The target is a type II toxin-antitoxin system RelE/ParE family toxin from Streptomyces, and the binder is an antibody Fv made of a VH and a VL chain, each numbered sequentially from its first residue.

Target: MPKNRRRALVTFHETAERQLAALADDDLARLDPVLDAIADAPDIGRPLRDSPLREYQQNSVRVIYYATTLGTIIVVAYVEV

Starting design: VH: EVQLVESGGGLVQPGGSLRLSCAASEFTISDYWMSWVRQAPGKGLEWVSVIRTTGSTYYADSVKGRFTISRDSSKNTLYLQMNSLRAEDTAVYYCARARGRQRFAYWGQGTLVTVSS VL: DIQMTQPPSPLFASVGDRVTITCRASQSVSVFLAWYQQKPGKAPKLLIYKASKLQSGVPSRFSGSGSETEFTLTISSLQPDDFATYYCQQGGYQTSTFGQGTKVEIK

Computed backbone of the complex, before any changes:
Amino acid sequence: MPKNRRRALVTFHETAERQLAALADDDLARLDPVLDAIADAPDIGRPLRDSPLREYQQNSVRVIYYATTLGTIIVVAYVEV
Amino acid sequence: EVQLVESGGGLVQPGGSLRLSCAASEFTISDYWMSWVRQAPGKGLEWVSVIRTTGSTYYADSVKGRFTISRDSSKNTLYLQMNSLRAEDTAVYYCARARGRQRFAYWGQGTLVTVSS
Amino acid sequence: DIQMTQPPSPLFASVGDRVTITCRASQSVSVFLAWYQQKPGKAPKLLIYKASKLQSGVPSRFSGSGSETEFTLTISSLQPDDFATYYCQQGGYQTSTFGQGTKVEIK
Repeated sequence: MPKNRRRALVTFHETAERQLAALADDDLARLDPVLDAIADAPDIGRPLRDSPLREYQQNSVRVIYYATTLGTIIVVAYVEV
Repeated sequence: EVQLVESGGGLVQPGGSLRLSCAASEFTISDYWMSWVRQAPGKGLEWVSVIRTTGSTYYADSVKGRFTISRDSSKNTLYLQMNSLRAEDTAVYYCARARGRQRFAYWGQGTLVTVSS
Repeated sequence: DIQMTQPPSPLFASVGDRVTITCRASQSVSVFLAWYQQKPGKAPKLLIYKASKLQSGVPSRFSGSGSETEFTLTISSLQPDDFATYYCQQGGYQTSTFGQGTKVEIK
């Protein structure tokens, strides 16, 4: 697929926003590529049992999120860097 | 010392094209998020585009589909290809190096683009 | 797009005044808010990042506060060098937006 494929909009719940505010620049640099991967392919994370939430983990970065039905919006609920 | 030097500005007719360049020194351009920010004469700053370390790009709505940000690591140079230029694209164009997402501590001197018939 | 709104220019002040400039975002930007100073013919200069952190080399009379949607730049005692235009900027994960700028002029 061409690289100009539409990406999902990434938004953050209040808990994730507080986590981001506490991250150092180097930790943000590790997190942001993982968010890019989710935005490019919102179904990349494994579904969590009995919920709309998904988990994606790469290089010791873990992200809990859900995507809207059309996959056009990602809501990040929790990060672990 | 970190330096960013823009070039390629000039006078162009509406509907025309230009490619801006930003030569970086004292750092590797692909290690940072790099952005273009423009300022129309007498007006405020307007963010234009970013290219991330991953190569992912984002654009302001006002330039989507007309402008393309890119880089050439072998020349340590950032580019902005501007197509279908309009009068409202007239501005000084700055390149900027980002850290901690889009925090711009380093700027070039700017290059003027004038779109006029 | 996230809209960033600043008070209209100009803001008149005298040397020695405490000057505050507010910035409002149309939706939360967490703490990813920066303030820049710009003088005519020059590139902007970063003053404050992450809403409240002072950039290296910036005088301590500058400070920033706020989070989410409401932010303030404060100059505790205005100096002659501080007459300039000030921009807030949300520098989030995907796109970025500047406020329209607030020019601080001599009273």

The structures described here, and every gain or loss in binding, are the output of a computational model and have not been observed in an experiment.

## VL Phe32Leu with VL Tyr93His

This variant pairs two VL substitutions, Phe32Leu in CDR-L1 and Tyr93His in CDR-L3, and is computed to be strongly unfavorable against the starting design, which remains the baseline. In that design, VL Phe32 rests against the target's Leu20 and Leu28. VL Tyr93 lies against target residues Val10, Asp32, Leu35 and Asp36, with hydrogen bonds to Asp36 and to the backbone of Leu35 and Asp36. The model does not place either new side chain reliably. A likely reason is the loss of aromatic surface, since leucine has no ring and histidine has a smaller, more polar one. The two effects cannot be separated.

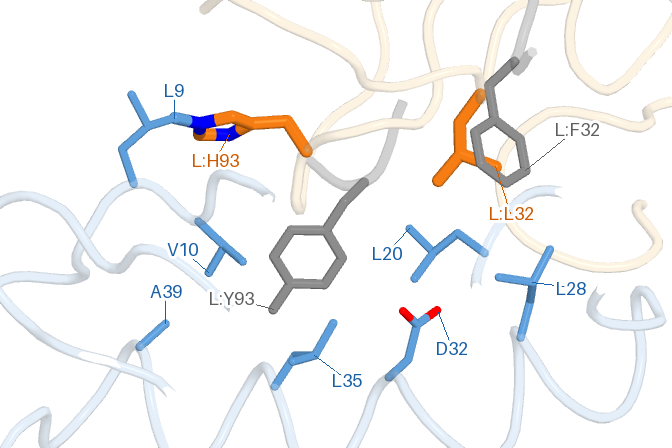
Close-up of VL Tyr93His and VL Phe32Leu, old side chains gray and new ones orange, with target residues including Leu20, Leu28, Asp32 and Leu35 in blue. Only one of the repeated predictions is pictured each time, with dashes for its possible hydrogen bonds; the text follows the consensus of the predictions, so the two can differ.

## VL Tyr93Phe

VL Tyr93Phe, a single substitution in CDR-L3, is computed to be favorable. It becomes the new baseline, so Phe93 is carried forward. The change removes only the hydroxyl group, and with it the hydrogen bonds to the target's Leu35 and Asp36. The ring keeps its contacts with target residues Val10, Asp32, Leu35 and Asp36. Elsewhere, VL Ser30 loses its contact with the target's Glu17. The gain presumably reflects a nonpolar ring suiting a site that includes Val10 and Leu35, where the hydroxyl appears dispensable.

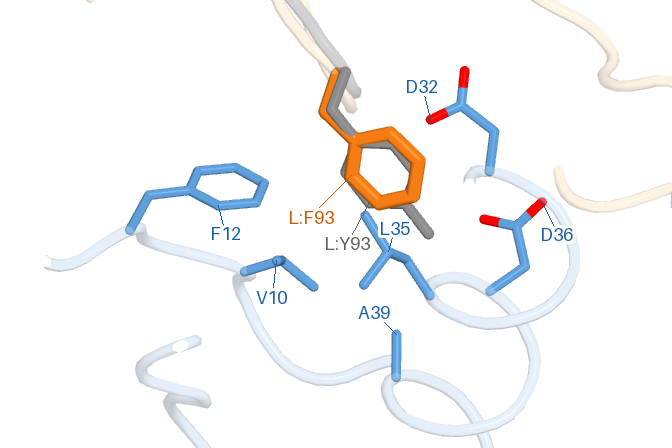
Close-up of VL Tyr93Phe beside target residues including Val10, Asp32, Leu35 and Asp36.

## VH Arg52Lys with VH Tyr58Lys

Two CDR-H2 substitutions, VH Arg52Lys and VH Tyr58Lys, together are computed to be strongly unfavorable, and the baseline stands. There, VH Arg52 forms a salt bridge with the target's Asp36, while VH Tyr58 sits against the target's Arg7. Neither lysine has a dependable modelled position. Lys52 retains the positive charge of arginine, but Lys58 brings a positive charge towards Arg7, which is also positive. Repulsion there is a plausible contributor, although this variant does not isolate it.

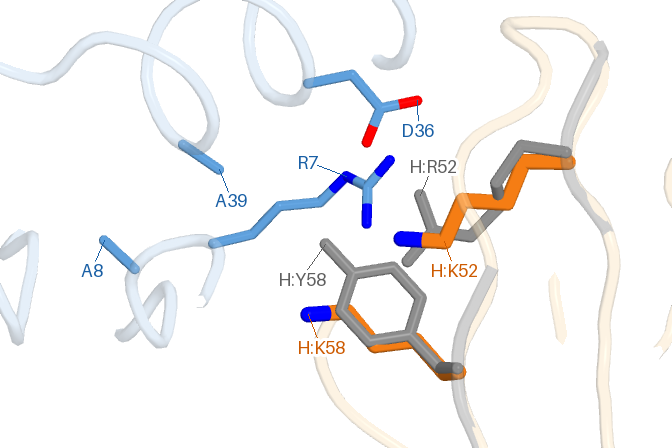
Close-up of VH Tyr58Lys and VH Arg52Lys, with the variant laid onto the earlier design's pose and target residues including Arg7 and Asp36 drawn.

## VL Lys50Glu

Replacing the CDR-L2 lysine, VL Lys50Glu, is computed to be strongly unfavorable; the baseline is unchanged. The side chain of VL Lys50 hydrogen-bonds to the backbone of the target's Leu23. With glutamate the model no longer settles on a trustworthy complex, so the fate of that bond is unclear. The substitution reverses the charge beside a stretch of the target that includes Asp25 and Asp26. Repulsion between acidic groups is therefore a reasonable explanation.

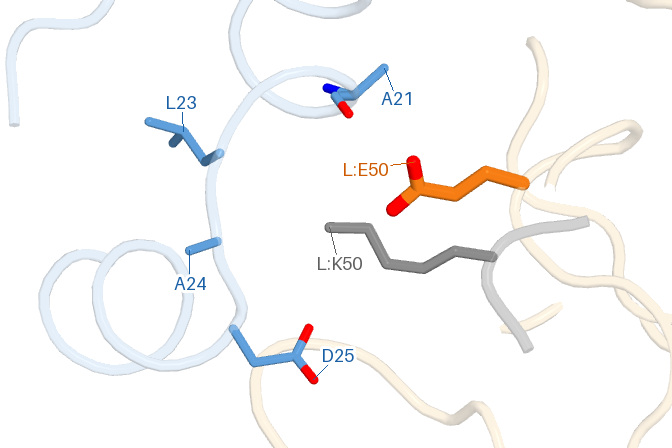
Close-up of VL Lys50Glu near target residues Ala21, Leu23, Ala24 and Asp25.

## VH Thr54Phe and VH Ser56Ala with VL Val31Gln

Three substitutions enter at once: VH Thr54Phe and VH Ser56Ala in CDR-H2, and VL Val31Gln in CDR-L1. The combination is computed to be strongly unfavorable and is not carried forward. In the baseline, VH Thr54 touches the target's Pro33 and Asp36 and hydrogen-bonds to Asp36. VH Ser56 makes only marginal contact with the target, and VL Val31 lies against the target's Ala21. None of the replacements is confidently placed. Phenylalanine cannot make threonine's hydrogen bond and is much bulkier, which may contribute, but the result belongs to all three changes together.

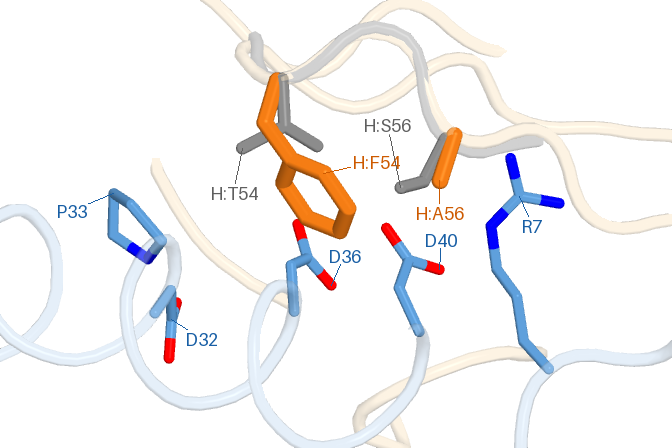
Close-up of VH Thr54Phe and VH Ser56Ala, with the variant laid onto the earlier design's pose and target residues including Arg7, Pro33 and Asp36 drawn.

## VH Tyr58Lys with VL Lys50Tyr

VH Tyr58Lys, now combined with VL Lys50Tyr, is computed to be strongly unfavorable, leaving the baseline in place. The baseline VH Tyr58 rests on the target's Arg7, and VL Lys50 bonds through its side chain to the backbone of Leu23 in the target. The predicted complex is too uncertain to show what replaces these contacts. Lysine at VH 58 again sets like charges near each other, while tyrosine at VL 50 gives up a positive charge near acidic target residues. Either could matter, and the variant cannot say which.

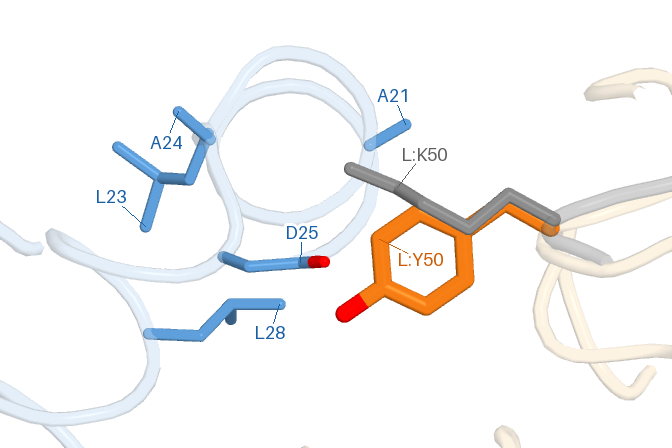
Close-up of VL Lys50Tyr, with the variant laid onto the earlier design's pose and target residues including Ala21, Leu23 and Asp25 drawn.

## VH Arg101Asn

On its own, the CDR-H3 substitution VH Arg101Asn is computed to be strongly unfavorable, and Arg101 stays in the baseline. This arginine lies against the target's Asp32 and forms a salt bridge with it. Asparagine is shorter and uncharged, so it cannot restore that ionic pairing. This probably accounts for at least part of the loss, though the model gives no reliable position for Asn101.

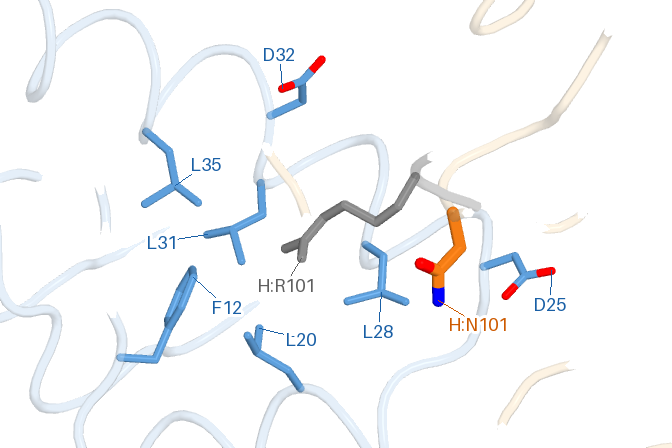
Close-up of VH Arg101Asn with target residues including Asp25, Leu28 and Asp32.

## VH Arg101Tyr with VL Val31Thr

VH Arg101Tyr in CDR-H3 and VL Val31Thr in CDR-L1 form a variant computed to be strongly unfavorable; neither is carried forward. The whole binding pose shifts. Tyr101 leaves the target's Asp32 and leans on Leu28 instead, while Thr31 has only a faint contact with the target's Ala21. VH Arg52 now forms a salt bridge with Asp32, and VH Trp33 and VH Thr53 hydrogen-bond to it. In exchange, VL Phe93 loses its contacts with Val10 and Asp36, and VL Gln94 also leaves Val10. The loss of arginine's charge may drive the shift, but the threonine change is not excluded.

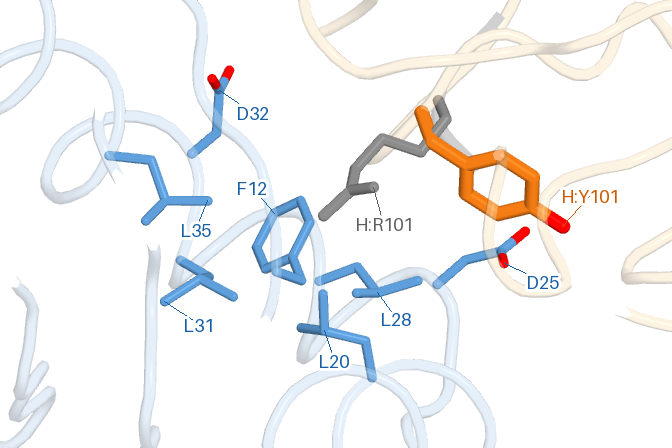
Close-up of VH Arg101Tyr with target residues including Leu28, Asp32 and Leu35.

## VH Arg101Leu with VL Ser30Leu

Here VH Arg101Leu is joined by VL Ser30Leu in CDR-L1, and the pair is computed to be strongly unfavorable, so the baseline holds. The pose moves once more. Leu101 rests on the target's Leu28 and gives up the salt bridge to Asp32, a pairing taken over by VH Arg52. VL Leu30 gains a firmer contact with the target's Glu17, yet VL Phe93 loses Val10 and Asp36. Greasy contact at VH 101 seems not to compensate for the missing charge in this baseline, with the caveat that VL 30 changes too.

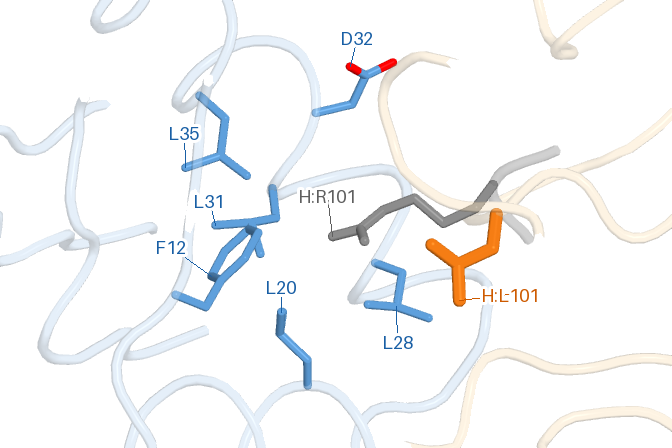
Close-up of VH Arg101Leu with target residues including Leu28, Asp32 and Leu35.

## VL Gln94Val

The single CDR-L3 substitution VL Gln94Val is computed to be strongly unfavorable, and glutamine is retained. The side chain of VL Gln94 hydrogen-bonds to the backbone of the target's Ala8 and Val10, and it also touches Leu9 and Val10. Valine has no polar group with which to make those bonds, which is the most likely reason for the loss. The variant's own arrangement is not predicted with confidence.

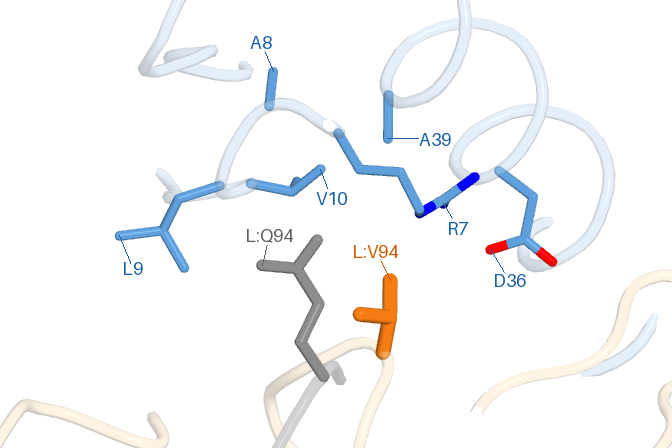
Close-up of VL Gln94Val beside target residues including Ala8, Leu9 and Val10.

## VH Thr54Leu with VH Thr57Gln

VH Thr54Leu and VH Thr57Gln, both in CDR-H2, are together computed to be unfavorable, by a plain rather than a large margin. The baseline does not change. Leu54 still sits against the target's Pro33 but loses the hydrogen bond to Asp36, which a nonpolar side chain cannot make. Gln57 gains a hydrogen bond to the target's Arg7 through its own backbone. VH Arg52, Ser56 and Tyr58 also pick up contacts with Asp36. These additions do not offset the overall loss, for which the missing Thr54 bond is a plausible but unisolated cause.

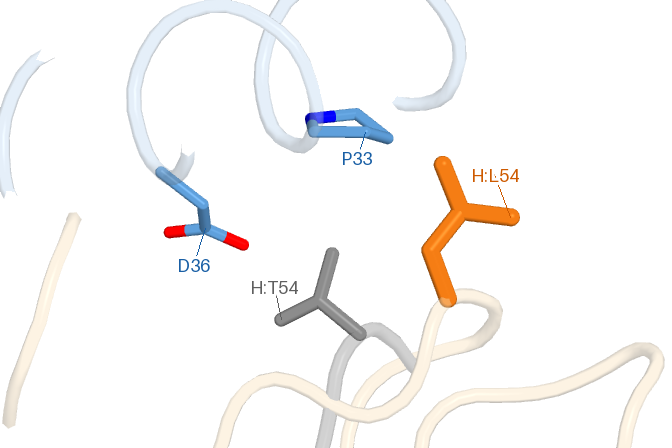
Close-up of VH Thr54Leu beside target residues Pro33 and Asp36.

## VH Arg52Lys with VH Arg99Asn

Combining VH Arg52Lys in CDR-H2 with VH Arg99Asn in CDR-H3 is computed to be favorable. Both substitutions enter the new baseline alongside VL Phe93. Lys52 forms salt bridges with both Asp32 and Asp36 of the target, where Arg52 reaches only Asp36. Asn99 has no lasting contact, so the salt bridge from Arg99 to the target's Asp25 disappears. VH Arg101 also loses its salt bridge to Asp32, and VH Thr54 its contacts with Pro33 and Asp36. The broader ionic pairing of Lys52 may explain the gain, but the two substitutions are not tested apart.

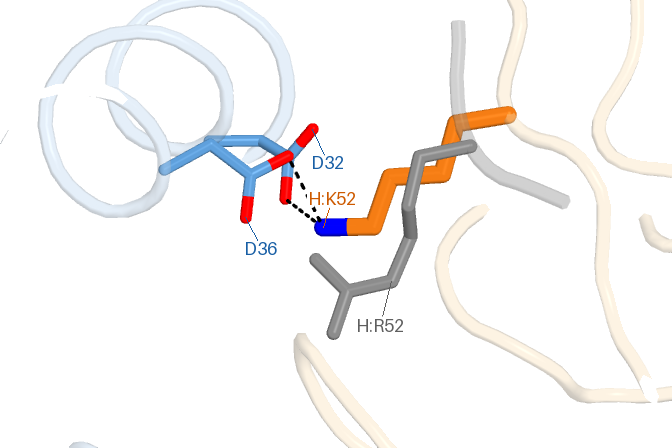
Close-up of VH Arg52Lys with target residues Asp32 and Asp36.

## VH Tyr58Gln with VH Arg101Met

VH Tyr58Gln and VH Arg101Met are computed to be strongly unfavorable as a pair, and the baseline is kept. In this baseline, VH Tyr58 lies on the target's Arg7 and hydrogen-bonds to Asp36, whereas VH Arg101 only grazes Leu28. Gln58 retains little more than a brush with Arg7. Met101 contacts Leu28 more fully, but VL Phe32 loses that same leucine and VL Lys50 loses a salt bridge to the target's Asp25. The smaller, non-aromatic side chain at VH 58 may be part of the problem.

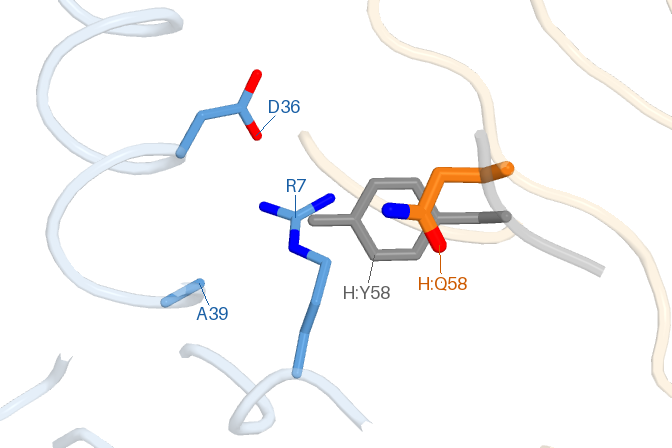
Close-up of VH Tyr58Gln near target residues Arg7, Asp36 and Ala39.

## VH Ser56Asp with VH Arg103Lys

The pairing of VH Ser56Asp in CDR-H2 with VH Arg103Lys in CDR-H3 is computed to be strongly unfavorable and is set aside. Asp56 gains a salt bridge with the target's Arg7 but also sits close to Asp36, another negative charge. Lys103 preserves the salt bridge that Arg103 makes with Asp25. Meanwhile, VH Lys52 loses its salt bridge to Asp32. Repulsion between Asp56 and Asp36 is a reasonable suspect, though the variant does not prove it.

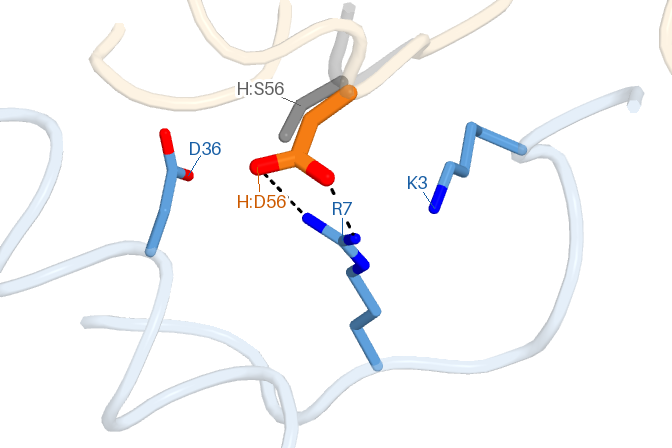
Close-up of VH Ser56Asp with target residues Lys3, Arg7 and Asp36.

## VL Phe93Pro

VL Phe93Pro is computed to be strongly unfavorable, and phenylalanine remains in the baseline. The ring of VL Phe93 now touches the target's Phe12, Leu20, Asp32 and Leu35; proline keeps only Phe12. VH Thr54 regains contact with Pro33 and VH Arg101 its salt bridge to Asp32, while VH Lys52 gives up its own contacts with Asp32. Proline's much smaller, non-aromatic side chain is the likely cause, as it cannot cover the same surface.

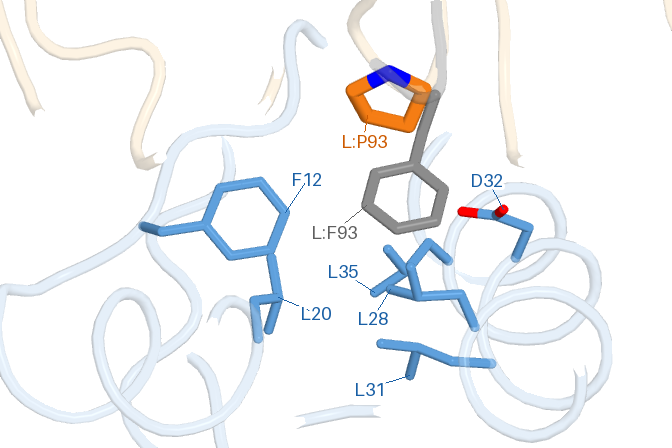
Close-up of VL Phe93Pro with target residues including Phe12, Leu20, Asp32 and Leu35.

## VH Lys52Thr with VH Arg101Trp

VH Lys52Thr in CDR-H2 and VH Arg101Trp in CDR-H3 are computed to be neutral together, and the baseline is left as it is. The pose shifts. Thr52 forfeits the salt bridges to the target's Asp32 and Asp36, keeping only slight contact with Asp36. Trp101 spreads over Phe12, Leu20, Leu28 and Leu35 and hydrogen-bonds to Asp32. One reading is that the large aromatic surface makes up for the lost charge, but the separate contributions are unknown.

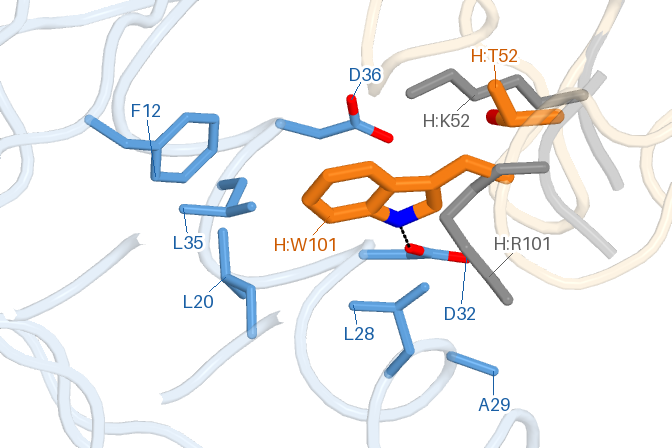
Close-up of VH Arg101Trp and VH Lys52Thr with target residues including Leu28, Asp32, Leu35 and Asp36.

## VH Ser30Asp with VH Asn99Tyr and VH Arg101His

Three VH substitutions, Ser30Asp in CDR-H1 and Asn99Tyr and Arg101His in CDR-H3, are together computed to be favorable. All three join the baseline. Asp30, like Ser30, has no stable contact with the target. Tyr99 fills a position where asparagine touched nothing: it meets the target's Asp25, Asp26 and Ala29 and hydrogen-bonds to Asp26. His101 hydrogen-bonds to Asp25 and rests on Leu28. VH Thr54 also recovers its contacts with Pro33 and Asp36, although VL Lys50 exchanges its salt bridge to Asp25 for a hydrogen bond to the backbone of Leu20. The new CDR-H3 contacts plausibly underlie the gain, without showing which substitution matters most.

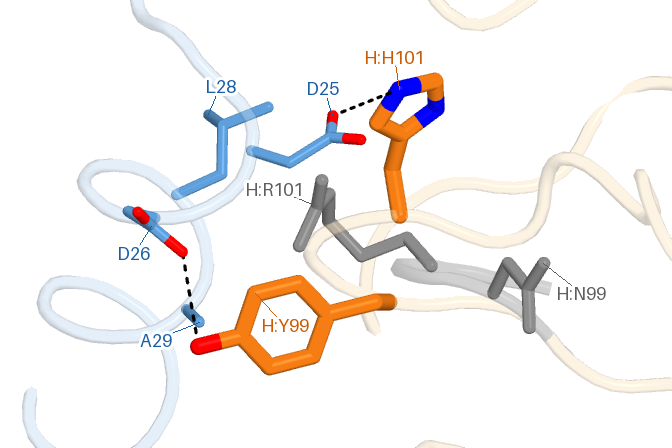
Close-up of VH Asn99Tyr and VH Arg101His with target residues Asp25, Asp26, Leu28 and Ala29.

## VH Arg103Leu

VH Arg103Leu, a lone CDR-H3 substitution, is computed to be unfavorable by a plain margin, so Arg103 stays. The arginine's salt bridge with the target's Asp25 vanishes, and Leu103 finds no stable contact of its own. VH His101 also loses its hydrogen bond to Asp25, and VL Lys50 those to the backbone of Leu20 and Ala21. An uncharged side chain cannot pair with the aspartate, which likely explains the loss.

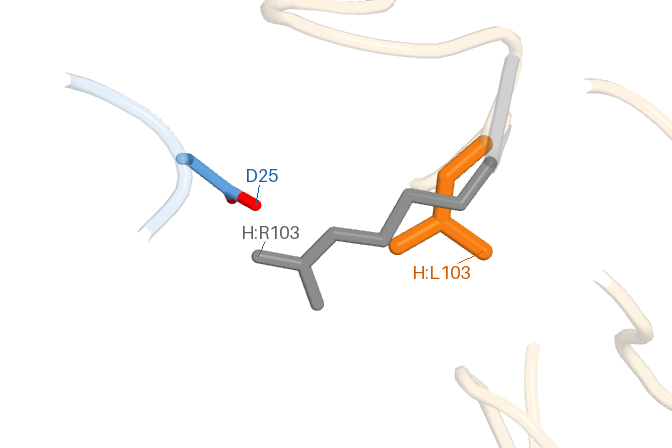
Close-up of VH Arg103Leu beside the target's Asp25.

## The final design

The best design is the last baseline, carrying VH Ser30Asp, Arg52Lys, Arg99Tyr and Arg101His with VL Tyr93Phe. It is computed to be strongly favorable relative to the starting design, and its interface is predicted with confidence.

Final design: VH: EVQLVESGGGLVQPGGSLRLSCAASEFTIDDYWMSWVRQAPGKGLEWVSVIKTTGSTYYADSVKGRFTISRDSSKNTLYLQMNSLRAEDTAVYYCARAYGHQRFAYWGQGTLVTVSS VL: DIQMTQPPSPLFASVGDRVTITCRASQSVSVFLAWYQQKPGKAPKLLIYKASKLQSGVPSRFSGSGSETEFTLTISSLQPDDFATYYCQQGGFQTSTFGQGTKVEIK

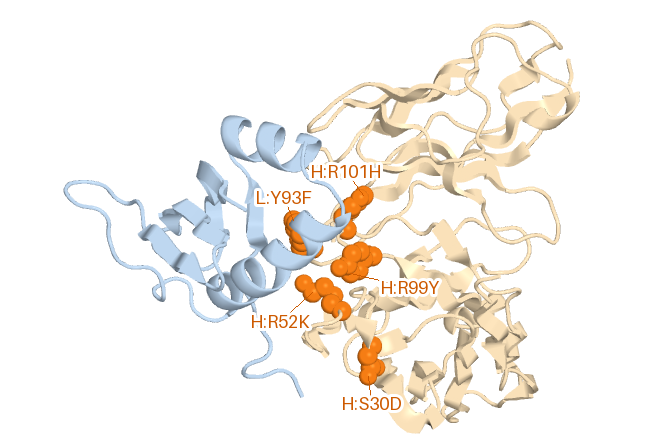
The whole final complex, with the target pale blue, the binder pale orange and the side chains that differ from the start shown as orange spheres.

## What this target wants from a binder

The predictions favor a binder that answers the target's acidic residues with positive or hydrogen-bonding side chains and covers its nonpolar patches with aromatic ones. At VH 52, lysine pairs with Asp32 and Asp36; it appears in both a failing and a successful combination, so its partners matter. At VH 103, arginine is preferred to leucine for its salt bridge with Asp25. At VL 50, lysine is preferred, and the negative charge of glutamate is best avoided.

VL 93 calls for phenylalanine: losing tyrosine's hydroxyl helps, whereas losing the ring to proline is costly. At VL 94, glutamine's side-chain bonds to the target backbone are worth keeping, as valine shows. Tyrosine at VH 58 looks valuable beside Arg7, since lysine and glutamine both accompany large losses, though always with another substitution.

VH 101 depends on its surroundings. Replacing arginine with asparagine alone is costly in the early baseline, yet histidine belongs to a favorable combination once Lys52 is present. Tyrosine at VH 99 adds contacts with Asp25, Asp26 and Ala29 in that same combination. Threonine at VH 54 also seems worth retaining, because both the leucine and phenylalanine variants lose ground, but neither tests the position alone. An added acid near Asp36, as with aspartate at VH 56, is a risk to avoid, again with the doubt that comes from a paired change.